Designing a minibinder for an Fe-S type hydrolyase

The site poses a problem of mixed chemistry: nonpolar side chains lie among charged groups and exposed backbone, and a binder has to cover the former without stranding the latter away from water. The target is a hydrolyase, a tartrate beta subunit/fumarate domain protein of the Fe-S type, and the binder is a 63-residue minibinder that meets it with two helices. All structures and outcomes here are computed, and none has been checked by experiment.

Target sequence: MIELKTPITFDQIKDLKIGDVVYITGEIITARDQAHLRIRKFLEEGKELPYNFNGSCVFHAGPVIEKKEGQNVLRVVGPTTSIRMEPYADMVGKLGVKAIIGKGGMDQETQKACKKYGYIYLQAAPGCAVKLASGIEKVNGVHWEELSMPEAMWVFKANKFGPLVVGMDAEGNSVYKNLRSSAEKLLNEEKEK

Starting binder: RKFSEEEIEKILKEFEEISEILFSKLVLYLLENNVKDKDEIIKENFLKMGKARKEVKELLKSQ

Modelled complex:
């Protein structure tokens, strides 16, 4: 069993290969569409972010949280479609994020950023949302809750959260690469004919 | 017969959706049954699914 401990160092991930199965222990923060957009705007405006992303693990997810007796209780968490966060690949790398988690794979900008900044993409099984939640011990906090429950950044304490599969590694390999690159090649060949 | 780029993209998108369902079912089965070698089985099948997508694309190109 390969276990990554947050804050994740490059040494923990540098030798991981596509297809390797990993588990996360430490802290996981959720971020999807609106959180990524707000992070970008904060950076553009020179505003301080409410979370230190260096060495972090970002989970593309919109969890279901119940507020019970002054505590936030995680009910369900599953991955969301990661390709929607593709435009932020360079931003994610600049923040020092070491692992991103989602479903459906990602594209060339994320693949390039994985190599450029030394981070990985981990694919989760969306049909396993309840089983994945068993790797989350508690909710440590939340940022930007006014964005809505699914769009807020929820901070989880994780213990062997997984299984998660390396879909893109830190050397810039991708389980998705050949299919996308071939499609672009075909488009160029049609134009030349 | 030659597939258009739109036909190829649609077929590959459908293949990805089916593959994700199969991957989720595989992982759920392995977890529910506490399969000892689950990580090796996941890795092997994840890589096979990636290879299969490539082979489907090559087949569609060979018309």
């Amino acid at each position: 069993m390969i276990e990554l401990k947050t804050p994740i160092t490059f040494d923990q991930i540098k030798d991981l290969k596509i297809g390797d199965v990993v588990y996360i222990t430490g802290e996981i923060i959720t971020a999807r569409d609106q959180a990524h957009l707000r992070i970008r705007k904060f950076l553009e405006e020179g505003k301080e972010l409410p979370y230190n992303f260096n060495g972090s693990c970002v989970f593309h997810a919109g969890p279901v949280i119940e507020k019970k007796e002054g505590q936030n209780v995680l009910r369900v968490v599953g991955p969301t479609t990661s390709i929607r966060m593709e435009p932020y690949a360079d931003m994610v790398g600049k923040l020092g994020v070491k692992a991103i988690i989602g479903k459906g794979g990602m594209d060339q900008e994320t693949q390039k950023a994985c190599k450029k900044y030394g981070y990985i993409y981990l694919q989760a099984a969306p049909g396993c949302a309840v089983k994945l939640a068993s790797g989350i011990e508690k909710v440590n906090g939340v940022h930007w809750e006014e964005l809505s429950m699914p769009e807020a950044m929820w901070v989880f304490k994780a213990n062997k959260f997984g299984p998660l599969v390396v879909g893109m590694d830190a050397e810039g390999n991708s389980v998705y690469k050949n299919l996308r690159s071939s499609a672009e090649k075909l488009l160029n060949e049609e134009k030349e004919k | 017969r030659k597939f258009s780029e739109e036909e190829i993209e649609k077929i590959l998108k459908e293949f990805e959706e089916i593959s994700e369902i199969l991957f989720s079912k595989l992982v759920l089965y392995l977890l529910e049954n506490n399969v000892k070698d689950k990580d090796e089985i996941i890795k092997e099948n994840f890589l096979k699914m990636g290879k299969a997508r490539k082979e489907v694309k090559e087949l569609l190109k060979s018309q």

Each round makes its replacements in the working design, the best one so far, and is compared with it. Replaced residues always belong to the binder.

Round 1. Q: Lys57, in the second helix, rests against the target's Leu179 and Ser182. What does K57N do?
A: Predicted affinity increases, and this becomes the working design. Asn57 holds no steady contact, so no new interaction explains the gain. A long, charged lysine may simply be an awkward neighbor for the target's leucine.

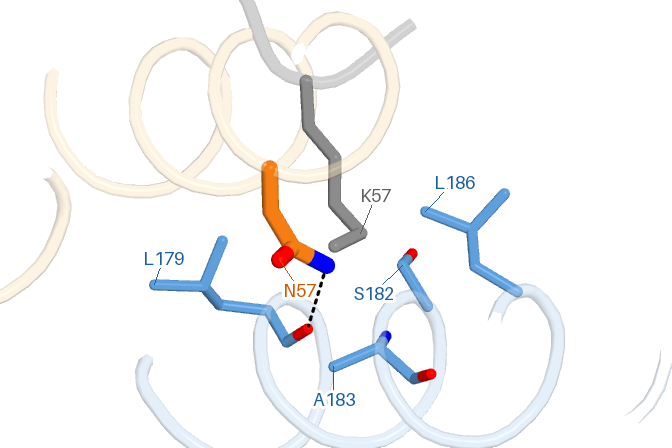
K57N near target Leu179, Ser182, Ala183 and Leu186, with the old side chain gray, the new one orange and target residues blue, as in all close-ups. The close-ups each come from a single predicted structure, whose polar contacts are dashed; only those that persist from model to model count as bonds in the text.

Round 2. Q: Next door, Glu58 touches and hydrogen bonds to the target's Ser182. How does the shorter acid of E58D fare?
A: Predicted affinity is about the same, and Glu58 stays. Aspartate loses steady contact with the target, which suggests that the bond to the serine is worth little.

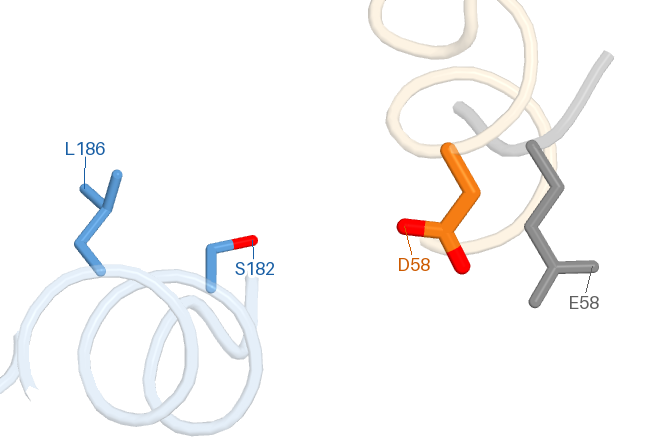
E58D with target Ser182 and Leu186.

Round 3. Q: Leu28 in the first helix lies on the target's Cys128, and Leu47 in the second on its Ile18 and Gly19. What follows from L28I/L47I?
A: The pair is computed to be unfavorable and is dropped. Ile28 touches target Gly127 and Cys128, but Ile47 keeps only Gly19, and the binder's Val27 leaves target Pro163. Branching closer to the backbone may spoil the fit at either position.

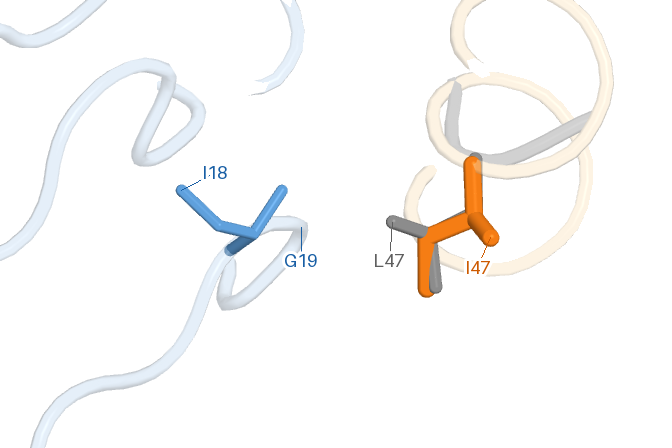
L47I with target Ile18 and Gly19.

Round 4. Q: In the first helix, Phe23 covers the target's Ala125 and Val165, while Ser24 hydrogen bonds to the backbone of its Gly127. What happens with F23I/S24K?
A: Predicted affinity is far lower, and neither replacement is kept. The binder can no longer be placed reliably on the target. Losing the aromatic ring, crowding the target loop with a lysine, or both could be responsible.

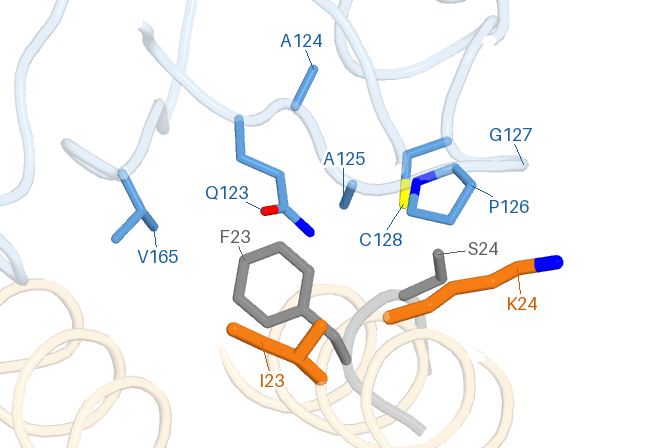
F23I/S24K beside target Ala125, Pro126, Gly127 and Val165.

Round 5. Q: What about F23V/K61I, which changes that same ring over target Ala125 and Val165, along with a second-helix lysine that now has no steady contact?
A: Predicted affinity decreases sharply, so the working design stands. Val23 makes no lasting contact, and the binder's Lys38 loses its hydrogen bond to target Tyr23. Ile61 does reach target Ala183, and the first helix picks up contacts elsewhere. The likeliest cause is a valine too short to fill the ring's place, though it is not tested alone.

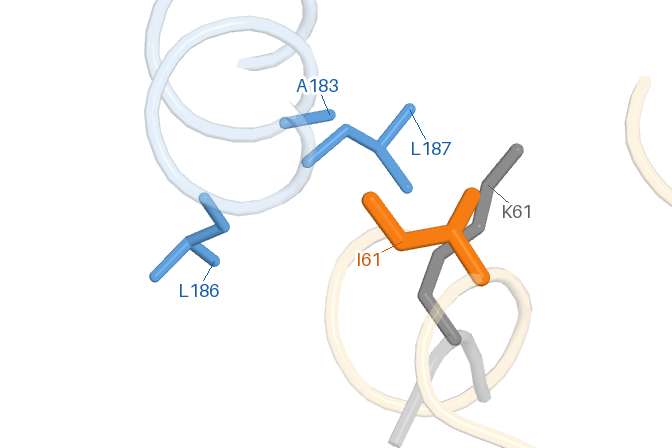
K61I with target Ala183, Leu186 and Leu187.

Round 6. Q: Glu16, in the first helix, has no steady partner, and Lys38, in the second, hydrogen bonds to the target's Tyr23. What is the effect of E16V/K38Y?
A: Predicted affinity is lower, and the pair is set aside. Tyr38 keeps the bond and Val16 finds no partner, but the pose shifts. The binder's Glu20 gains a hydrogen bond to target Gln123, while its Phe23 and Val27 leave Ala125 and its Ser24 loses the bond to Gly127. That loosening along the target loop probably accounts for the decline.

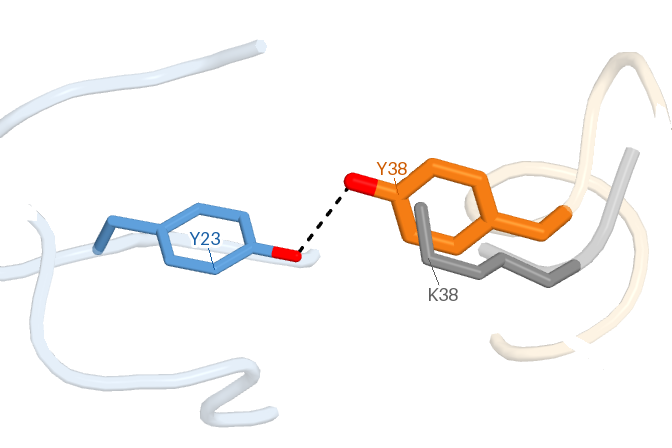
K38Y with target Tyr23.

Round 7. Q: Ile18 of the binder's first helix makes no steady contact with the target. What does I18R bring?
A: Predicted affinity is essentially unchanged, and isoleucine remains. Arg18 has no partner either, and the binder's Val27 slips off target Pro163 at no evident cost. This position seems to lie outside the interface.

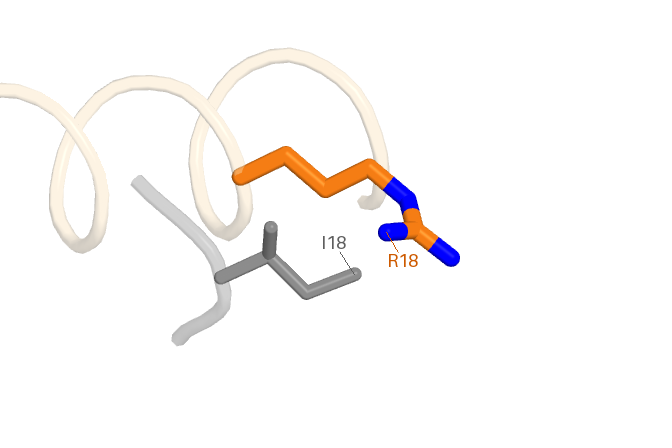
I18R, with no target residue near enough to be drawn.

Round 8. Q: Ser24 bonds to the backbone of target Gly127. In the second helix, Phe46 sits among target Gly19, Gln123, Val165, Gly167 and Val175, with Leu47 on Ile18 and Gly19. How does S24N/F46I/L47F do?
A: It is computed to be strongly unfavorable and is discarded. No dependable pose emerges. Isoleucine probably cannot cover the broad surface under Phe46, but the larger residues at 24 and 47 may share the blame.

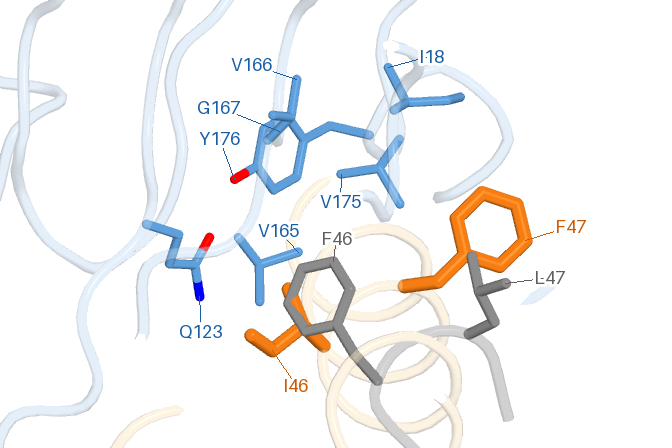
F46I/L47F with target Ile18, Gln123, Val165, Gly167 and Val175.

Round 9. Q: Arg53, in the second helix, only grazes the target's Val175, Tyr176 and Leu179. What comes of R53Q?
A: Predicted affinity holds about level, so arginine stays. Gln53 has no steady contact, implying that neither the charge nor those glancing contacts contribute much here.

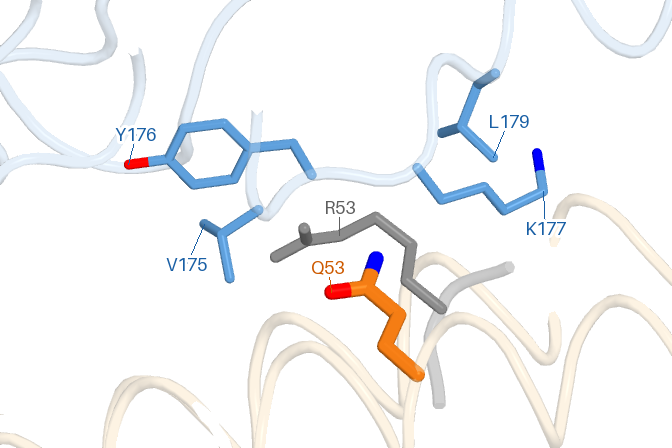
R53Q near target Val175, Tyr176, Lys177 and Leu179.

Round 10. Q: What happens when F46D alone puts an acid where the ring meets target Gly19, Gln123, Val165, Gly167 and Val175?
A: Predicted affinity decreases steeply, and Phe46 is retained. The model cannot settle on a bound arrangement. This single replacement shows that position 46 matters, presumably because a small carboxylate leaves the valines uncovered and is costly to bury.

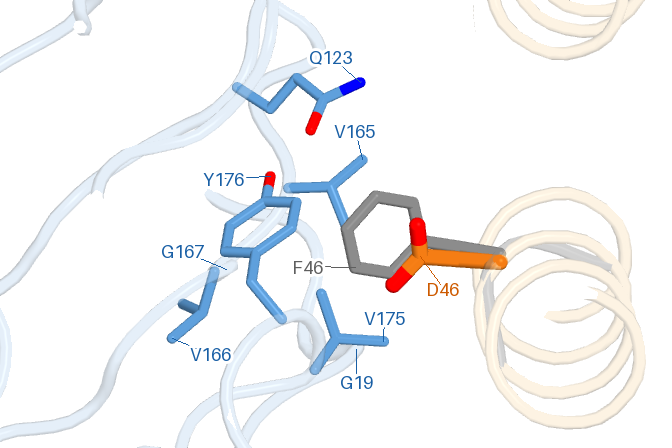
F46D laid onto the working design's pose, with target Gly19, Gln123, Val165, Gly167 and Val175.

Round 11. Q: Ser24 bonds to the backbone of target Gly127, and Val27, a turn along the first helix, nestles against target Ala125, Cys128 and Pro163. What does S24Y/V27I give?
A: Predicted affinity is much lower, and the working design is unchanged. The binder's placement becomes uncertain. Both replacements add bulk against the target loop. Lysine, asparagine and tyrosine at 24 all accompany a lost pose, suggesting a tight space, although none is tried by itself.

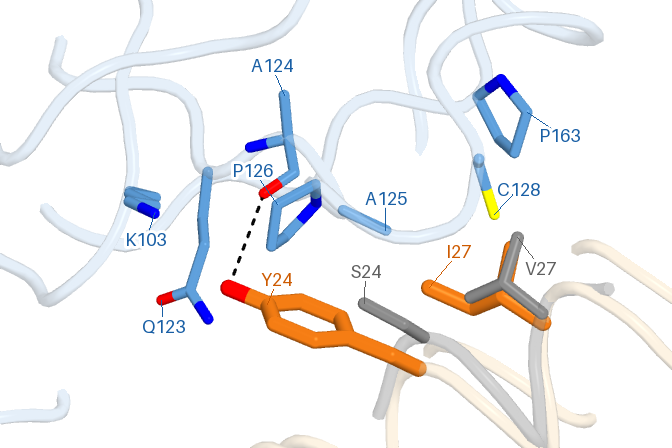
S24Y/V27I with target Ala125, Pro126, Cys128 and Pro163.

Round 12. Q: Asn57 has no steady contact with the target. How does the nonpolar replacement N57I compare?
A: There is no real change in predicted affinity, and asparagine stays. Ile57 does lean on target Leu179. With two different neutral residues performing alike, the gain in round 1 probably comes from removing lysine.

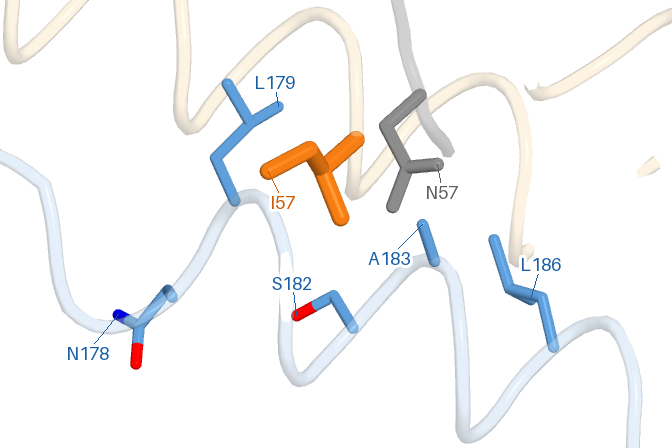
N57I near target Leu179, Ser182, Ala183 and Leu186.

Round 13. Q: Neither Glu9 in the first helix nor Lys61 in the second touches the target steadily. What results from E9S/K61W?
A: Predicted affinity is higher, and both replacements enter the working design. Trp61 settles against target Leu179, Ser9 has no steady partner, and the binder's Arg53 gains a hydrogen bond to the backbone of target Val175. The broad indole covering a leucine is a plausible reason, but removing Glu9 may also help.

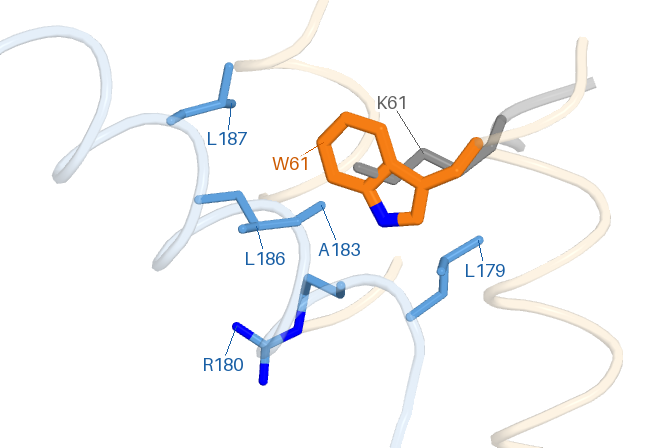
K61W with target Leu179, Ala183, Leu186 and Leu187.

Round 14. Q: Glu16 has no steady contact, Phe23 covers target Ala125 and Val165, and Lys54 in the second helix lies against target Lys177. What does E16M/F23W/K54Q do?
A: The set is computed to be favorable and is carried forward. Met16 reaches target Leu179, and Trp23 keeps the old ring's partners. Gln54 touches Leu179 and hydrogen bonds to the target backbone at Val175 and Lys177. The binder's Glu20 also bonds to target Gln123 and its Ser24 closes on Ala125 and Pro126, while its Arg53 gives up Val175 and Tyr176. Better nonpolar coverage and relief of lysine-lysine repulsion may both contribute, and no single replacement can be credited.

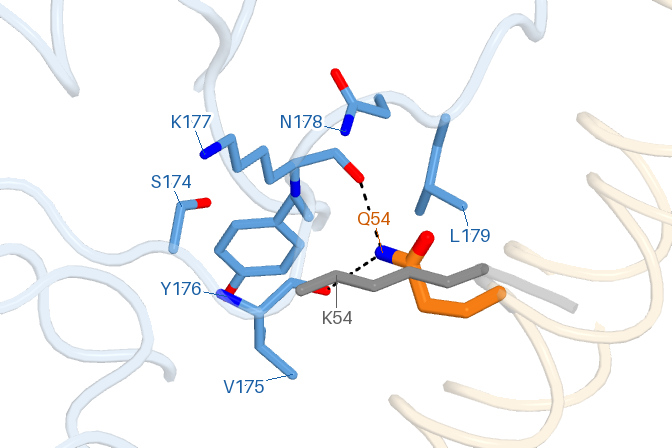
K54Q with target Val175, Tyr176, Lys177 and Leu179.

Round 15. Q: Leu28 rests on target Cys128, and Leu47 on target Ile18 and Gly19. What is the outcome of L28E/L47F?
A: Predicted affinity decreases greatly, and both leucines stay. The new residues keep the same partners, and the binder's Trp61 gains target Leu187 while its Gln54 loses the bond to Lys177. These modest changes hardly explain so large a drop. A partly buried charge at 28 or a poorly fitting ring at 47 could lie behind it.

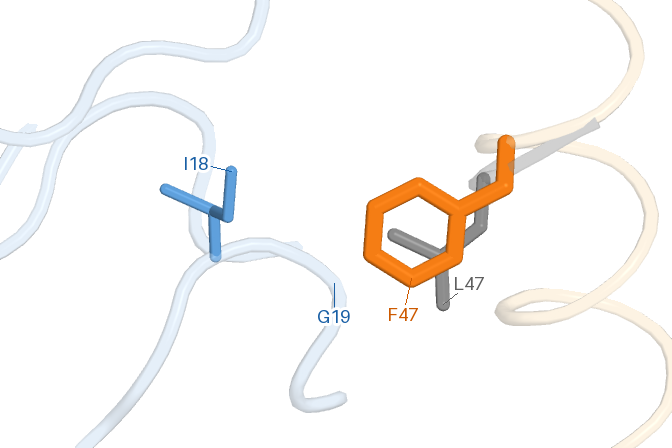
L47F with target Ile18 and Gly19.

Round 16. Q: Ser9 just brushes the target's Ala183. Asp39, in the second helix, lies against target Val21 and Tyr23 and hydrogen bonds to the tyrosine. How does S9L/D39F fare?
A: Far lower predicted affinity rules this pair out. No reliable complex is obtained. Phenylalanine cannot make the aspartate's hydrogen bond and may crowd the target, though leucine at 9 could also interfere.

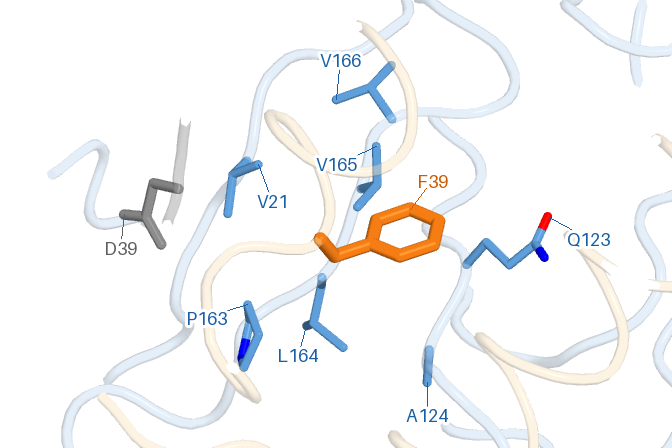
D39F laid onto the working design's pose, with target Val21, Gln123, Pro163 and Val165.

The best design is the one from round 14, carrying E9S/E16M/F23W/K54Q/K57N/K61W. Its predicted affinity is far higher than that of the starting binder, and its interface is modelled with confidence.

Final binder: RKFSEEEISKILKEFMEISEILWSKLVLYLLENNVKDKDEIIKENFLKMGKARQEVNELLWSQ

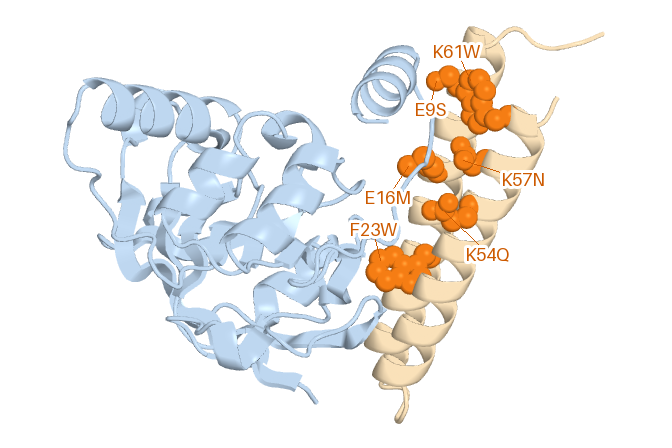
The whole final complex, with the target pale blue, the binder pale orange and side chains that differ from the start as orange spheres.

The predictions favor aromatic rings at binder positions 23 and 46, flanking the target's Val165: tryptophan or phenylalanine at 23, and phenylalanine at 46, where the evidence is most direct. Along the target loop from Ala125 to Cys128, they favor a small Ser24 that bonds to the backbone, followed by Val27 and Leu28. Leu47 suits target Ile18 and Gly19. The binder's Leu31 and Ile42 add nonpolar packing but are never varied.

At the polar margins, the best model has binder Lys38 and Asp39 bonding to target Tyr23, Lys43 pairing with target Asp20, and Glu20 bonding to target Gly104 and Gln123. Around target Leu179 and Leu186, the predictions favor neutral side chains over the original charged ones: Met16, Gln54 with its backbone bonds, asparagine or isoleucine at 57, and Trp61, which lies on Leu186 in the final model. The replacements tried at binder positions 18, 53 and 58 make little difference.

The computed results argue against an acid at 46 and a lysine at 57. More tentatively, since these changes come in combination, they warn against small branched residues in place of either ring, added bulk at 24 and 27, replacing the leucines at 28 and 47, and an aromatic at 38 or 39.